Designing a nanobody against the MRG domain of EAF3

This site on the MRG domain of Kluyveromyces lactis chromatin modification-related protein EAF3 posed a problem of mixed chemistry. Its helices presented aromatic and aliphatic side chains alongside polar and charged ones, next to a largely polar loop. A binder had to cover the greasy surface without stranding polar groups away from water.

Target sequence: SHPKIHIKVPISLRSVLVDDWENVTKDRKLVQLPSERPIEHILSQFYADTSNSTSSVVEQAQLSEFLQGIKLYFNLSLGKLLLYRLERIQYAELLKAHSEKQYTEIYGIIHLLRLVTLLPEMMESSNVDDQTAKILVKQCDILLEWIAINIARKNFPVDPYINTSSQYEGVAL

Starting nanobody: QLQLVESGGGLVQAGGSMRLSCAASRNIEFLVMGWHRQAPGKQRELVAKILGDNINYADSVKGRFTISRDNTKNTVYLQMNSLKVEDTAVYYCAAEFFLSTGSYWGQGTQVTVSS

Here is the predicted structure of the unmutated complex.
Amino acid sequence: SHPKIHIKVPISLRSVLVDDWENVTKDRKLVQLPSERPIEHILSQFYADTSNSTSSVVEQAQLSEFLQGIKLYFNLSLGKLLLYRLERIQYAELLKAHSEKQYTEIYGIIHLLRLVTLLPEMMESSNVDDQTAKILVKQCDILLEWIAINIARKNFPVDPYINTSSQYEGVAL
Amino acid sequence: QLQLVESGGGLVQAGGSMRLSCAASRNIEFLVMGWHRQAPGKQRELVAKILGDNINYADSVKGRFTISRDNTKNTVYLQMNSLKVEDTAVYYCAAEFFLSTGSYWGQGTQVTVSS
């Protein structure tokens, strides 16, 4: 059998994700998009904060490959796996309005967190070997801890949830 | 454990075409699938990679080679057109998760392009 893969999601981020689920599925709200701090900017700052002068060339390359993987899998996964039903019309409208942009230039921290917390299931589905899984889990743990710290310190905005109109809900639900 | 089996290699004249297949023993939906090649006396080099709609090719094969995948058959293909003698190599199918270095490899299939 394939062993379960586990990442350490800080308690504060678990709360963010529960609130996210409640806001969208219960309270019929949407994250305000385009994000004031898109995923591209978040990951660039993480790279800058993490790849300080004490990192080896190999470690910097591994970090860069990890972050490129995050972007690649986000762009692949967003429309297929990362959206609640209420968000589908918003998604379509944003693609139309910003057709020249990658999803990582439109979406922010909330949707990034949705991706990272699904990565264990993707790794298990793909039968990723233990060594690769351990490396990726460690990188995810570091990223999530960094995110939790920066949210707590108010170092970047978390996009607000906005109410939807009855017209929007009637079409989206 | 993931197993990759290449097929379709052989001898072809320059200017010809050949299609390589790579059958995977497990789900490849979330894997970066790719083809690499190693010519005699040279290091293994990337030819093409695919994940969903994201495709990357080496400069030397752009416009001549096409990578594609069929997730329902867990199979990846490399269509090679306008073959040149310098395309002669052992071609390896590879799979990786998240662009990590822990790639899974097939045993390879020989492609020989004669002038």

All structures and outcomes here came from computer predictions assessed at the interface, and none was measured. Numbering runs sequentially along each chain, without an antibody scheme.

At the start, the binder's CDR3 laid F97 and F98 against the helices, CDR2 touched target L72, Y73 and L76, and CDR1 reached from target Y73 to N127. Each variant carried binder substitutions made on the working design, meaning the best so far, and was compared with it.

Variant 1. With R to H at position 26 and F to H at position 30, both in CDR1, the modelled interface deteriorated. H26 added a hydrogen bond to target N127, but H30 lost target L81 while keeping M122. A smaller, more polar ring may have suited that nonpolar patch less well, although neither substitution was tested alone.

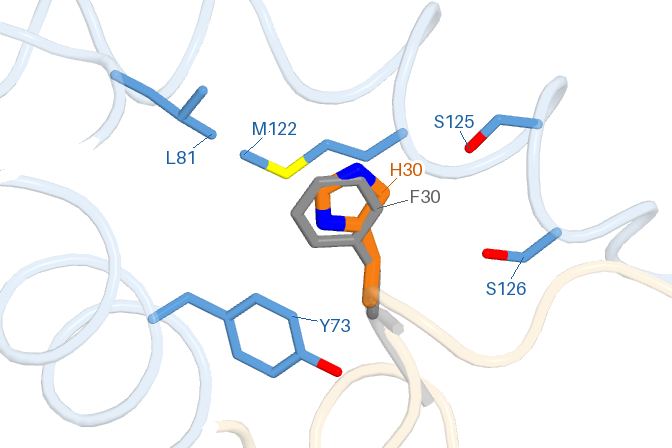
F to H at position 30 near target Y73, L81 and M122, with the old side chain gray, the new one orange and target residues blue. The close-ups each come from a single predicted structure, whose polar contacts are dashed; a bond that most other predictions lack is treated as absent in the text.

Variant 2. E to F at position 29 and V to I at position 32 raised predicted affinity slightly. In CDR1, E29 had lacked a steady partner, whereas F29 lay against target L76 and K80. I32 reached target Y73, which valine had only grazed. Extra nonpolar contact was the likely benefit, and both substitutions were carried forward.

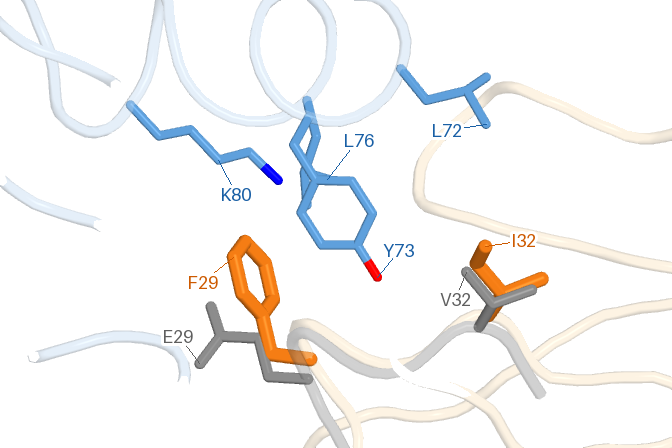
E to F at position 29 and V to I at position 32, with target L72, Y73, L76 and K80.

Variant 3. L to E at position 31 in CDR1, with E to G at position 96 in CDR3, came out ahead in the prediction, and both were kept. Neither position made much contact before or after. Binder F30 gained target S77 and K80, and binder F97 gained target S126, so the effect may have been indirect, perhaps through glycine letting CDR3 settle differently.

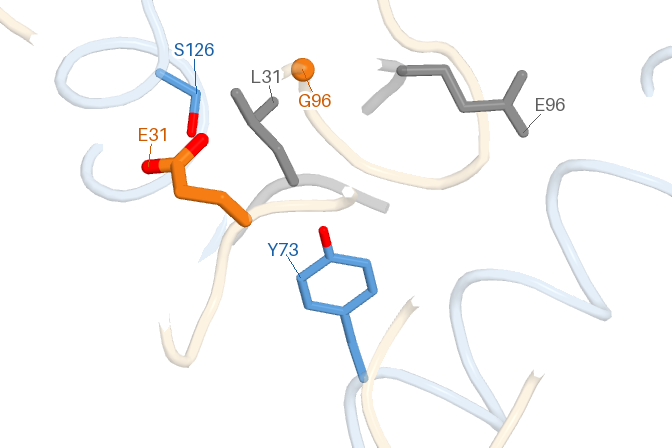
L to E at position 31 and E to G at position 96, with target Y73 and S126.

Variant 4. After F to Q at position 98 and S to E at position 103, both in CDR3, predicted affinity fell sharply. The binder could no longer be placed reliably. F98 had covered target F66, G69, I70, Y73 and L136, a hydrophobic pocket that probably offered little to a polar amide.

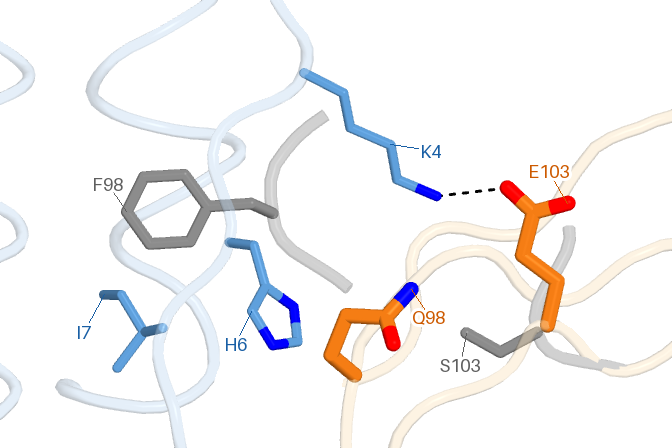
F to Q at position 98 and S to E at position 103, with the old binder laid onto the new pose and target K4, H6 and I7 drawn.

Variant 5. F to W at position 98, again with S to E at position 103, improved the modelled interface. W98 kept the pocket contacts, reached target L119 and hydrogen-bonded to the backbone of target E65, something phenylalanine's ring cannot do. E103 sat near the like charge of target D129, hardly an obvious asset. Both were carried forward, and the shared E103 pointed to glutamine as the trouble in variant 4.

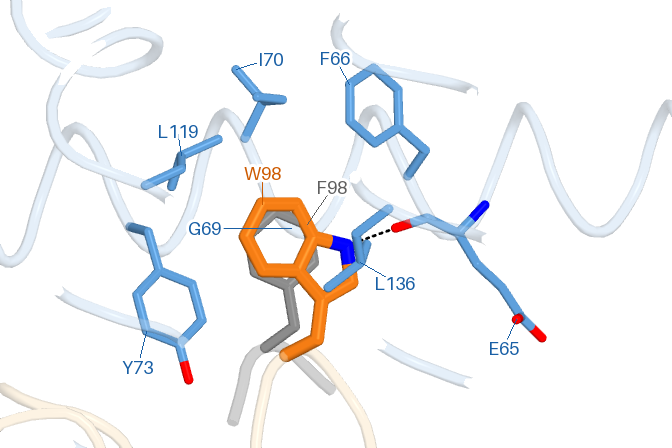
F to W at position 98, with target E65, F66, G69, I70, Y73, L119 and L136.

Variant 6. Reverting W to F at position 98 was predicted to be harmful. Phenylalanine touched the same pocket residues, including target L119, but lost the bond to the target E65 backbone. This isolated tryptophan's advantage, which plausibly came from its larger ring and its indole NH donor.

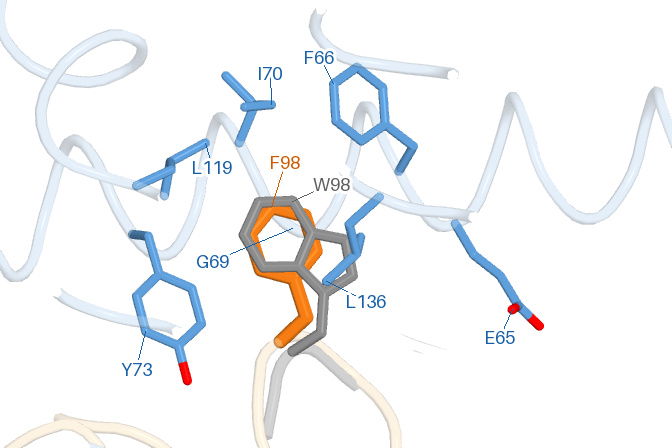
W to F at position 98, with target E65, Y73 and L119.

Variant 7. N to D at position 54 in CDR2 and F to W at position 97 in CDR3 came out behind in the prediction. D54 rested on target L72 as asparagine had. W97 gained a hydrogen bond to target S126 but lost M122, while binder E31 lost its own bond to that serine, so one polar contact had simply replaced another.

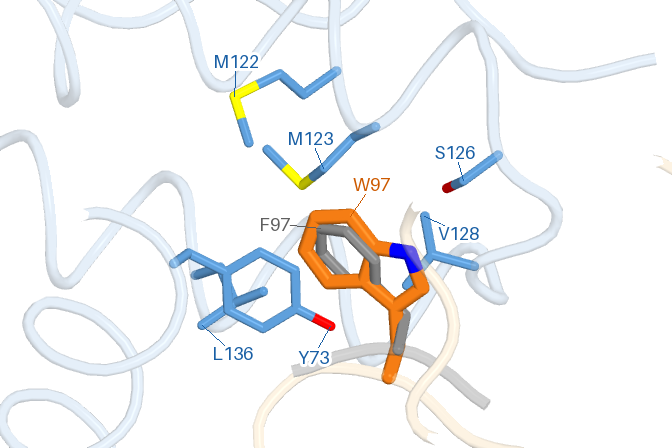
F to W at position 97, with target Y73, M122, M123 and S126.

Variant 8. W to V at position 98 made predicted affinity fall steeply, and no trustworthy binding pose emerged. Valine is hydrophobic, but it is short and branched near the backbone. It probably could not span the pocket from target F66 to L119 and L136 as tryptophan had.

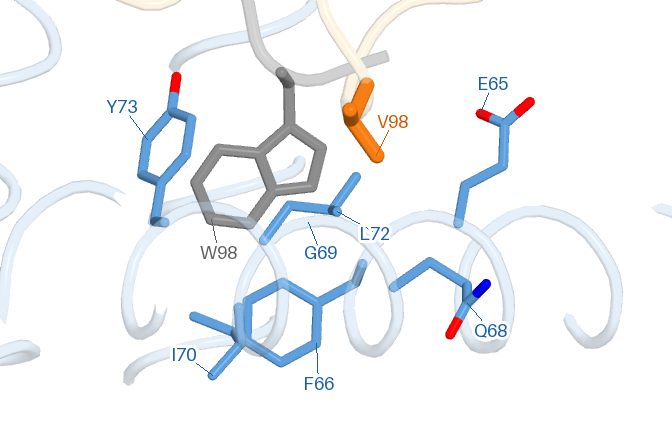
W to V at position 98, with target E65, F66, G69, I70 and Y73.

Variant 9. With W to L at position 98, the modelled interface deteriorated badly. Leucine still touched most of the pocket, but missed target L119 and had no side-chain donor for the target E65 backbone. Touching the walls was apparently a poor substitute for filling the space with a broad, flat ring.

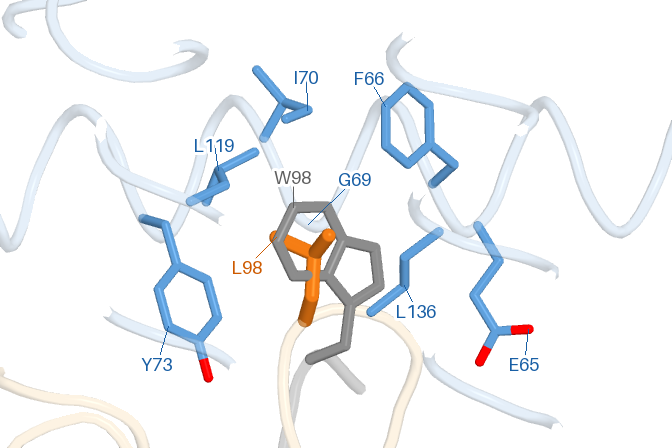
W to L at position 98, with target E65, F66, Y73, L119 and L136.

Variant 10. F to M at position 97 was predicted to be very harmful. Methionine retained target Y73, M122, M123 and V128 but gave up S126 and L136. This neighbouring hollow seemed to prefer a rigid phenyl ring to a slim, flexible chain, even a nonpolar one.

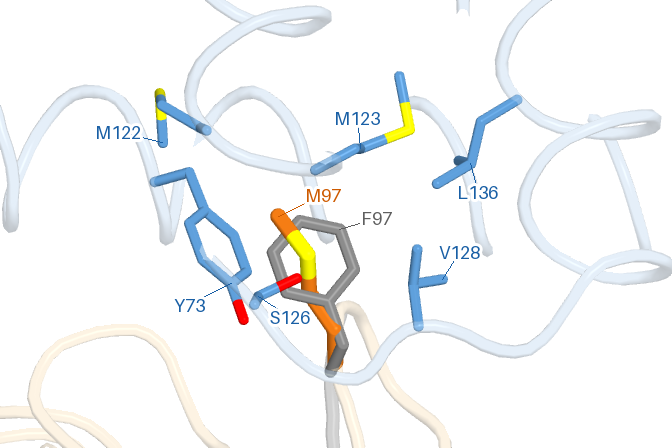
F to M at position 97, with target M122, M123, S126 and L136.

Variant 11. On its own, N to D at position 54 came out slightly ahead in the prediction and joined the working design. Its contact with target L72 was unchanged, and binder R26 gained one with target S126, which did not clearly explain the gain. The result implicated W97 in the setback of variant 7.

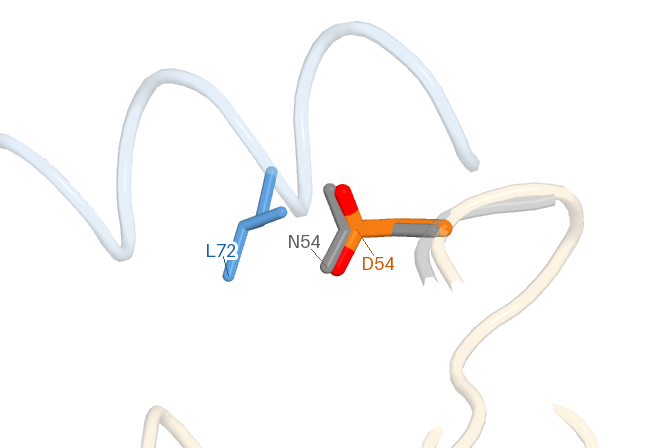
N to D at position 54, beside target L72.

Variant 12. F to W at position 97 with W to F at position 98 lowered predicted affinity greatly. W97 kept the old contacts and bonded to target S126, while F98 lost target L119 and the backbone bonds tryptophan had made to target E65 and F66. The two rings were not interchangeable, suggesting that each pocket had its own preferred shape.

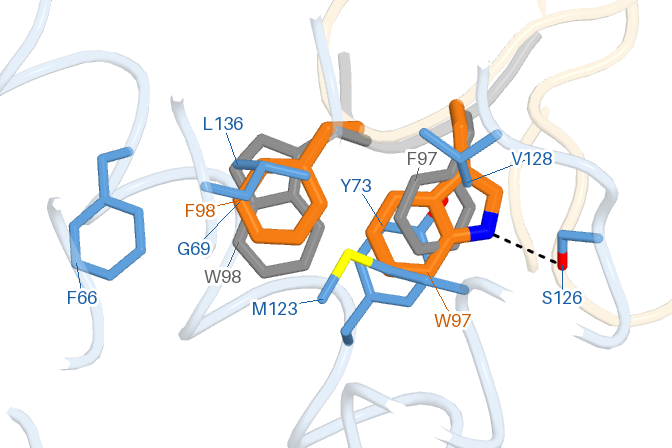
F to W at position 97 and W to F at position 98, with target F66, Y73, S126 and L136.

Variant 13. N to I at position 56 in CDR2, plus W to F at position 98, finished far behind in the prediction. F98 stayed in the pocket but lost the hydrogen bonds to target E65, F66 and Y73. Position 56 had no steady partner in either form, so direct contacts did not reveal its part.

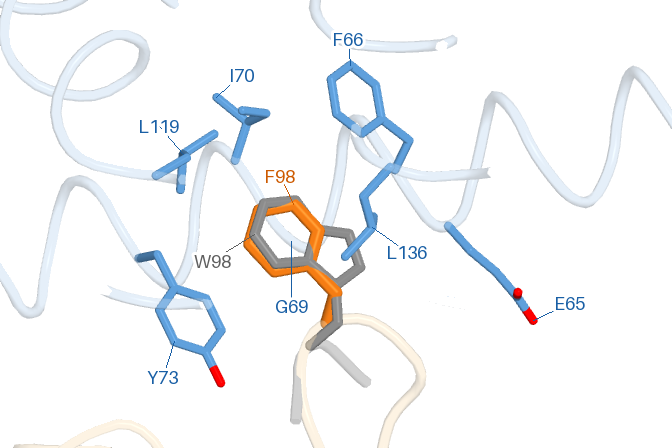
W to F at position 98, with target E65, F66, Y73 and L136.

Variant 14. W to F at position 98, now alone on the design carrying D54, again made the modelled interface deteriorate. Pocket packing survived, but the bonds to the backbone of target E65 and F66 did not. The loss was milder than in variants 12 and 13, hinting that W97 and I56 had each added a cost.

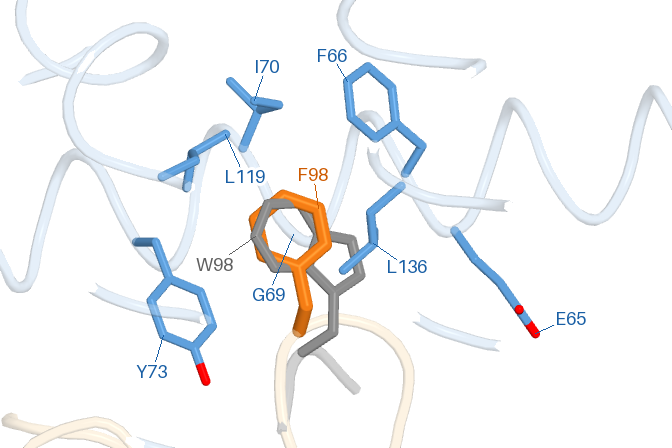
W to F at position 98, among target E65, F66, I70 and L119.

Variant 15. Combining F to W at position 97 with G to K at position 102 sent predicted affinity far down. K102 reached target D129, where glycine had made no steady contact, but the pose shifted and binder R26 lost its hold on target S126. A bulkier ring, reduced CDR3 flexibility or both could have been responsible.

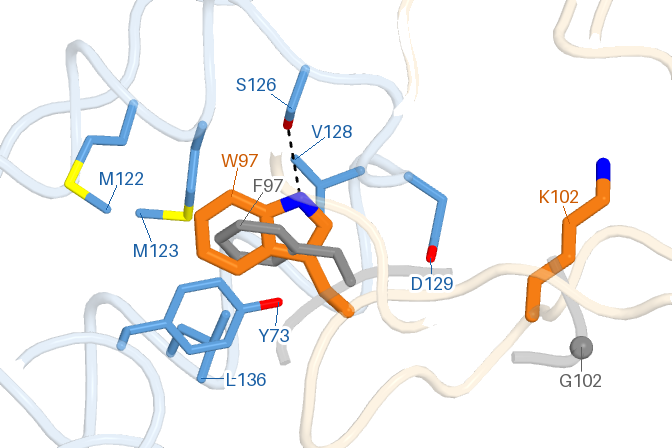
F to W at position 97 and G to K at position 102, with target M122, S126 and D129.

Variant 16. F to W at position 97 and E to L at position 103 were predicted to be harmful together. Leucine lay against target D129, removing the like-charge pairing. W97 again bonded to target S126, while binder R26 and E31 lost contacts there. Any electrostatic relief seemed too small to offset the larger ring.

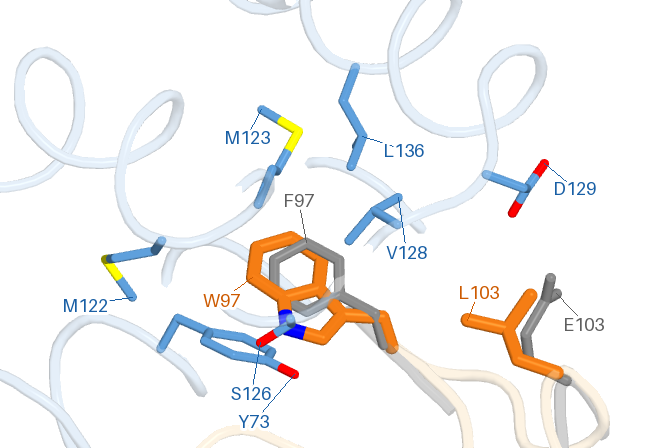
F to W at position 97 and E to L at position 103, with target S126, V128 and D129.

Variant 17. F to E at position 29 and E to T at position 103 left predicted affinity about level, and neither was kept. E29 traded packing on target L76 and K80 for a salt bridge to that lysine, while T103 met target D129 without a charge clash. Either both positions were tolerant or opposing effects cancelled.

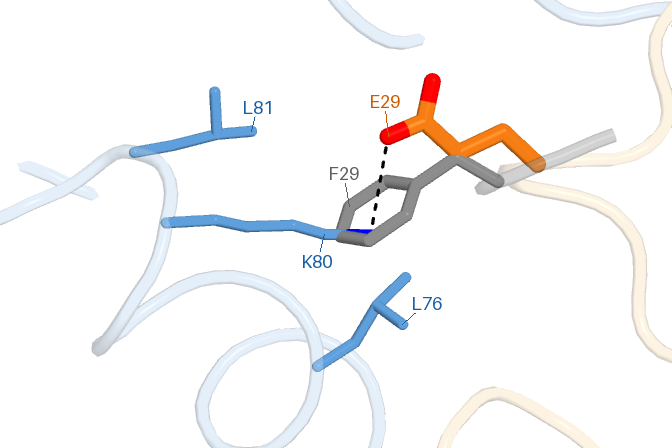
F to E at position 29, with target L76, K80 and L81.

Variant 18. With L to E at position 51 and F to W at position 97, the modelled interface deteriorated severely and the binder's placement became uncertain. In CDR2, L51 had covered target L72, Y73 and L76, where burying a carboxylate would be expected to be costly. W97 was already a liability, so the blame could not go to glutamate alone.

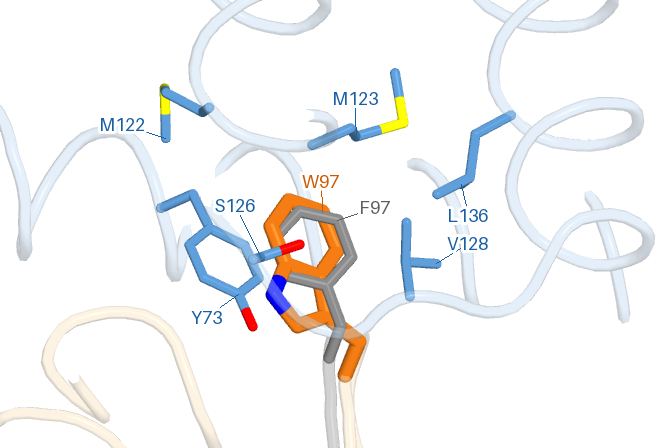
F to W at position 97, with target Y73, M123, V128 and L136.

Variant 19. L to H at position 99 and Y to N at position 104 were predicted to be harmless but no better, and were not adopted. H99 lost target Q68 and gained a hydrogen bond to target E65. N104 bonded to target N127, whose backbone tyrosine had engaged. These CDR3 positions faced polar partners and appeared to accept alternatives.

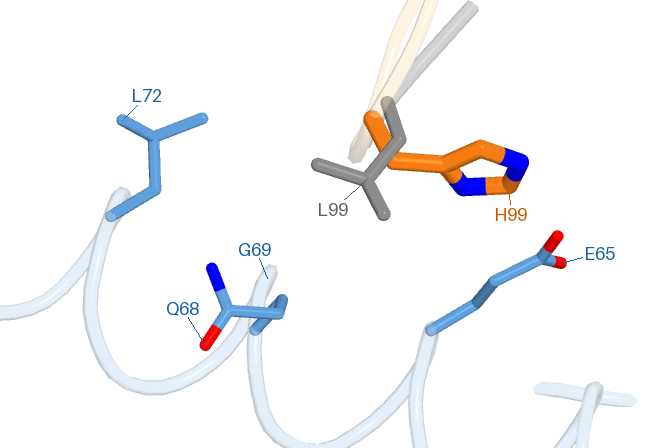
L to H at position 99, with target E65, Q68, G69 and L72.

The best design overall was variant 11, which came out far ahead of the start in the prediction. It carried F29, E31, I32, D54, G96, W98 and E103.

Final sequence: QLQLVESGGGLVQAGGSMRLSCAASRNIFFEIMGWHRQAPGKQRELVAKILGDDINYADSVKGRFTISRDNTKNTVYLQMNSLKVEDTAVYYCAAGFWLSTGEYWGQGTQVTVSS

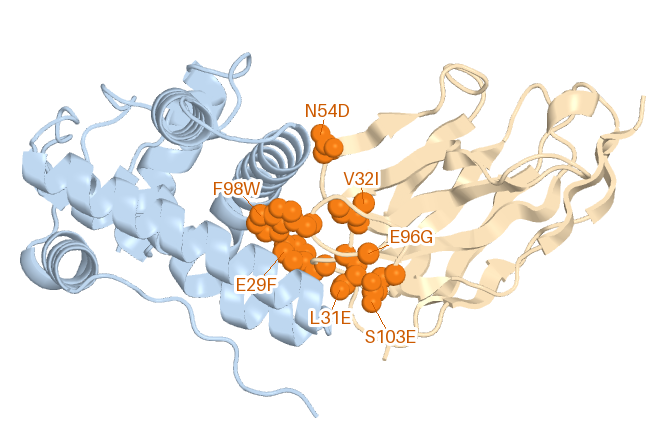
The final complex, with the target pale blue, the binder pale orange and side chains that differ from the start as orange spheres.

Above all, the predictions favored two adjacent aromatics in CDR3. Binder position 98 did best as tryptophan, packing between target F66, I70, Y73, L119 and L136 while hydrogen-bonding to the helix backbone. Position 97 did best as phenylalanine, against target M122, M123, V128 and L136. Nonpolar binder F30 and L51 flanked target Y73, although the evidence for keeping them came only from paired substitutions.

Around that core, the predictions slightly favored binder D54, supported E31 and G96 as a pair, and left room for polar alternatives at positions 29, 99, 103 and 104. They argued against smaller or non-aromatic residues at 98, methionine or tryptophan at 97, and probably a charge at 51. In these models, an added hydrogen bond was worth having when the side chain that brought it also suited its pocket.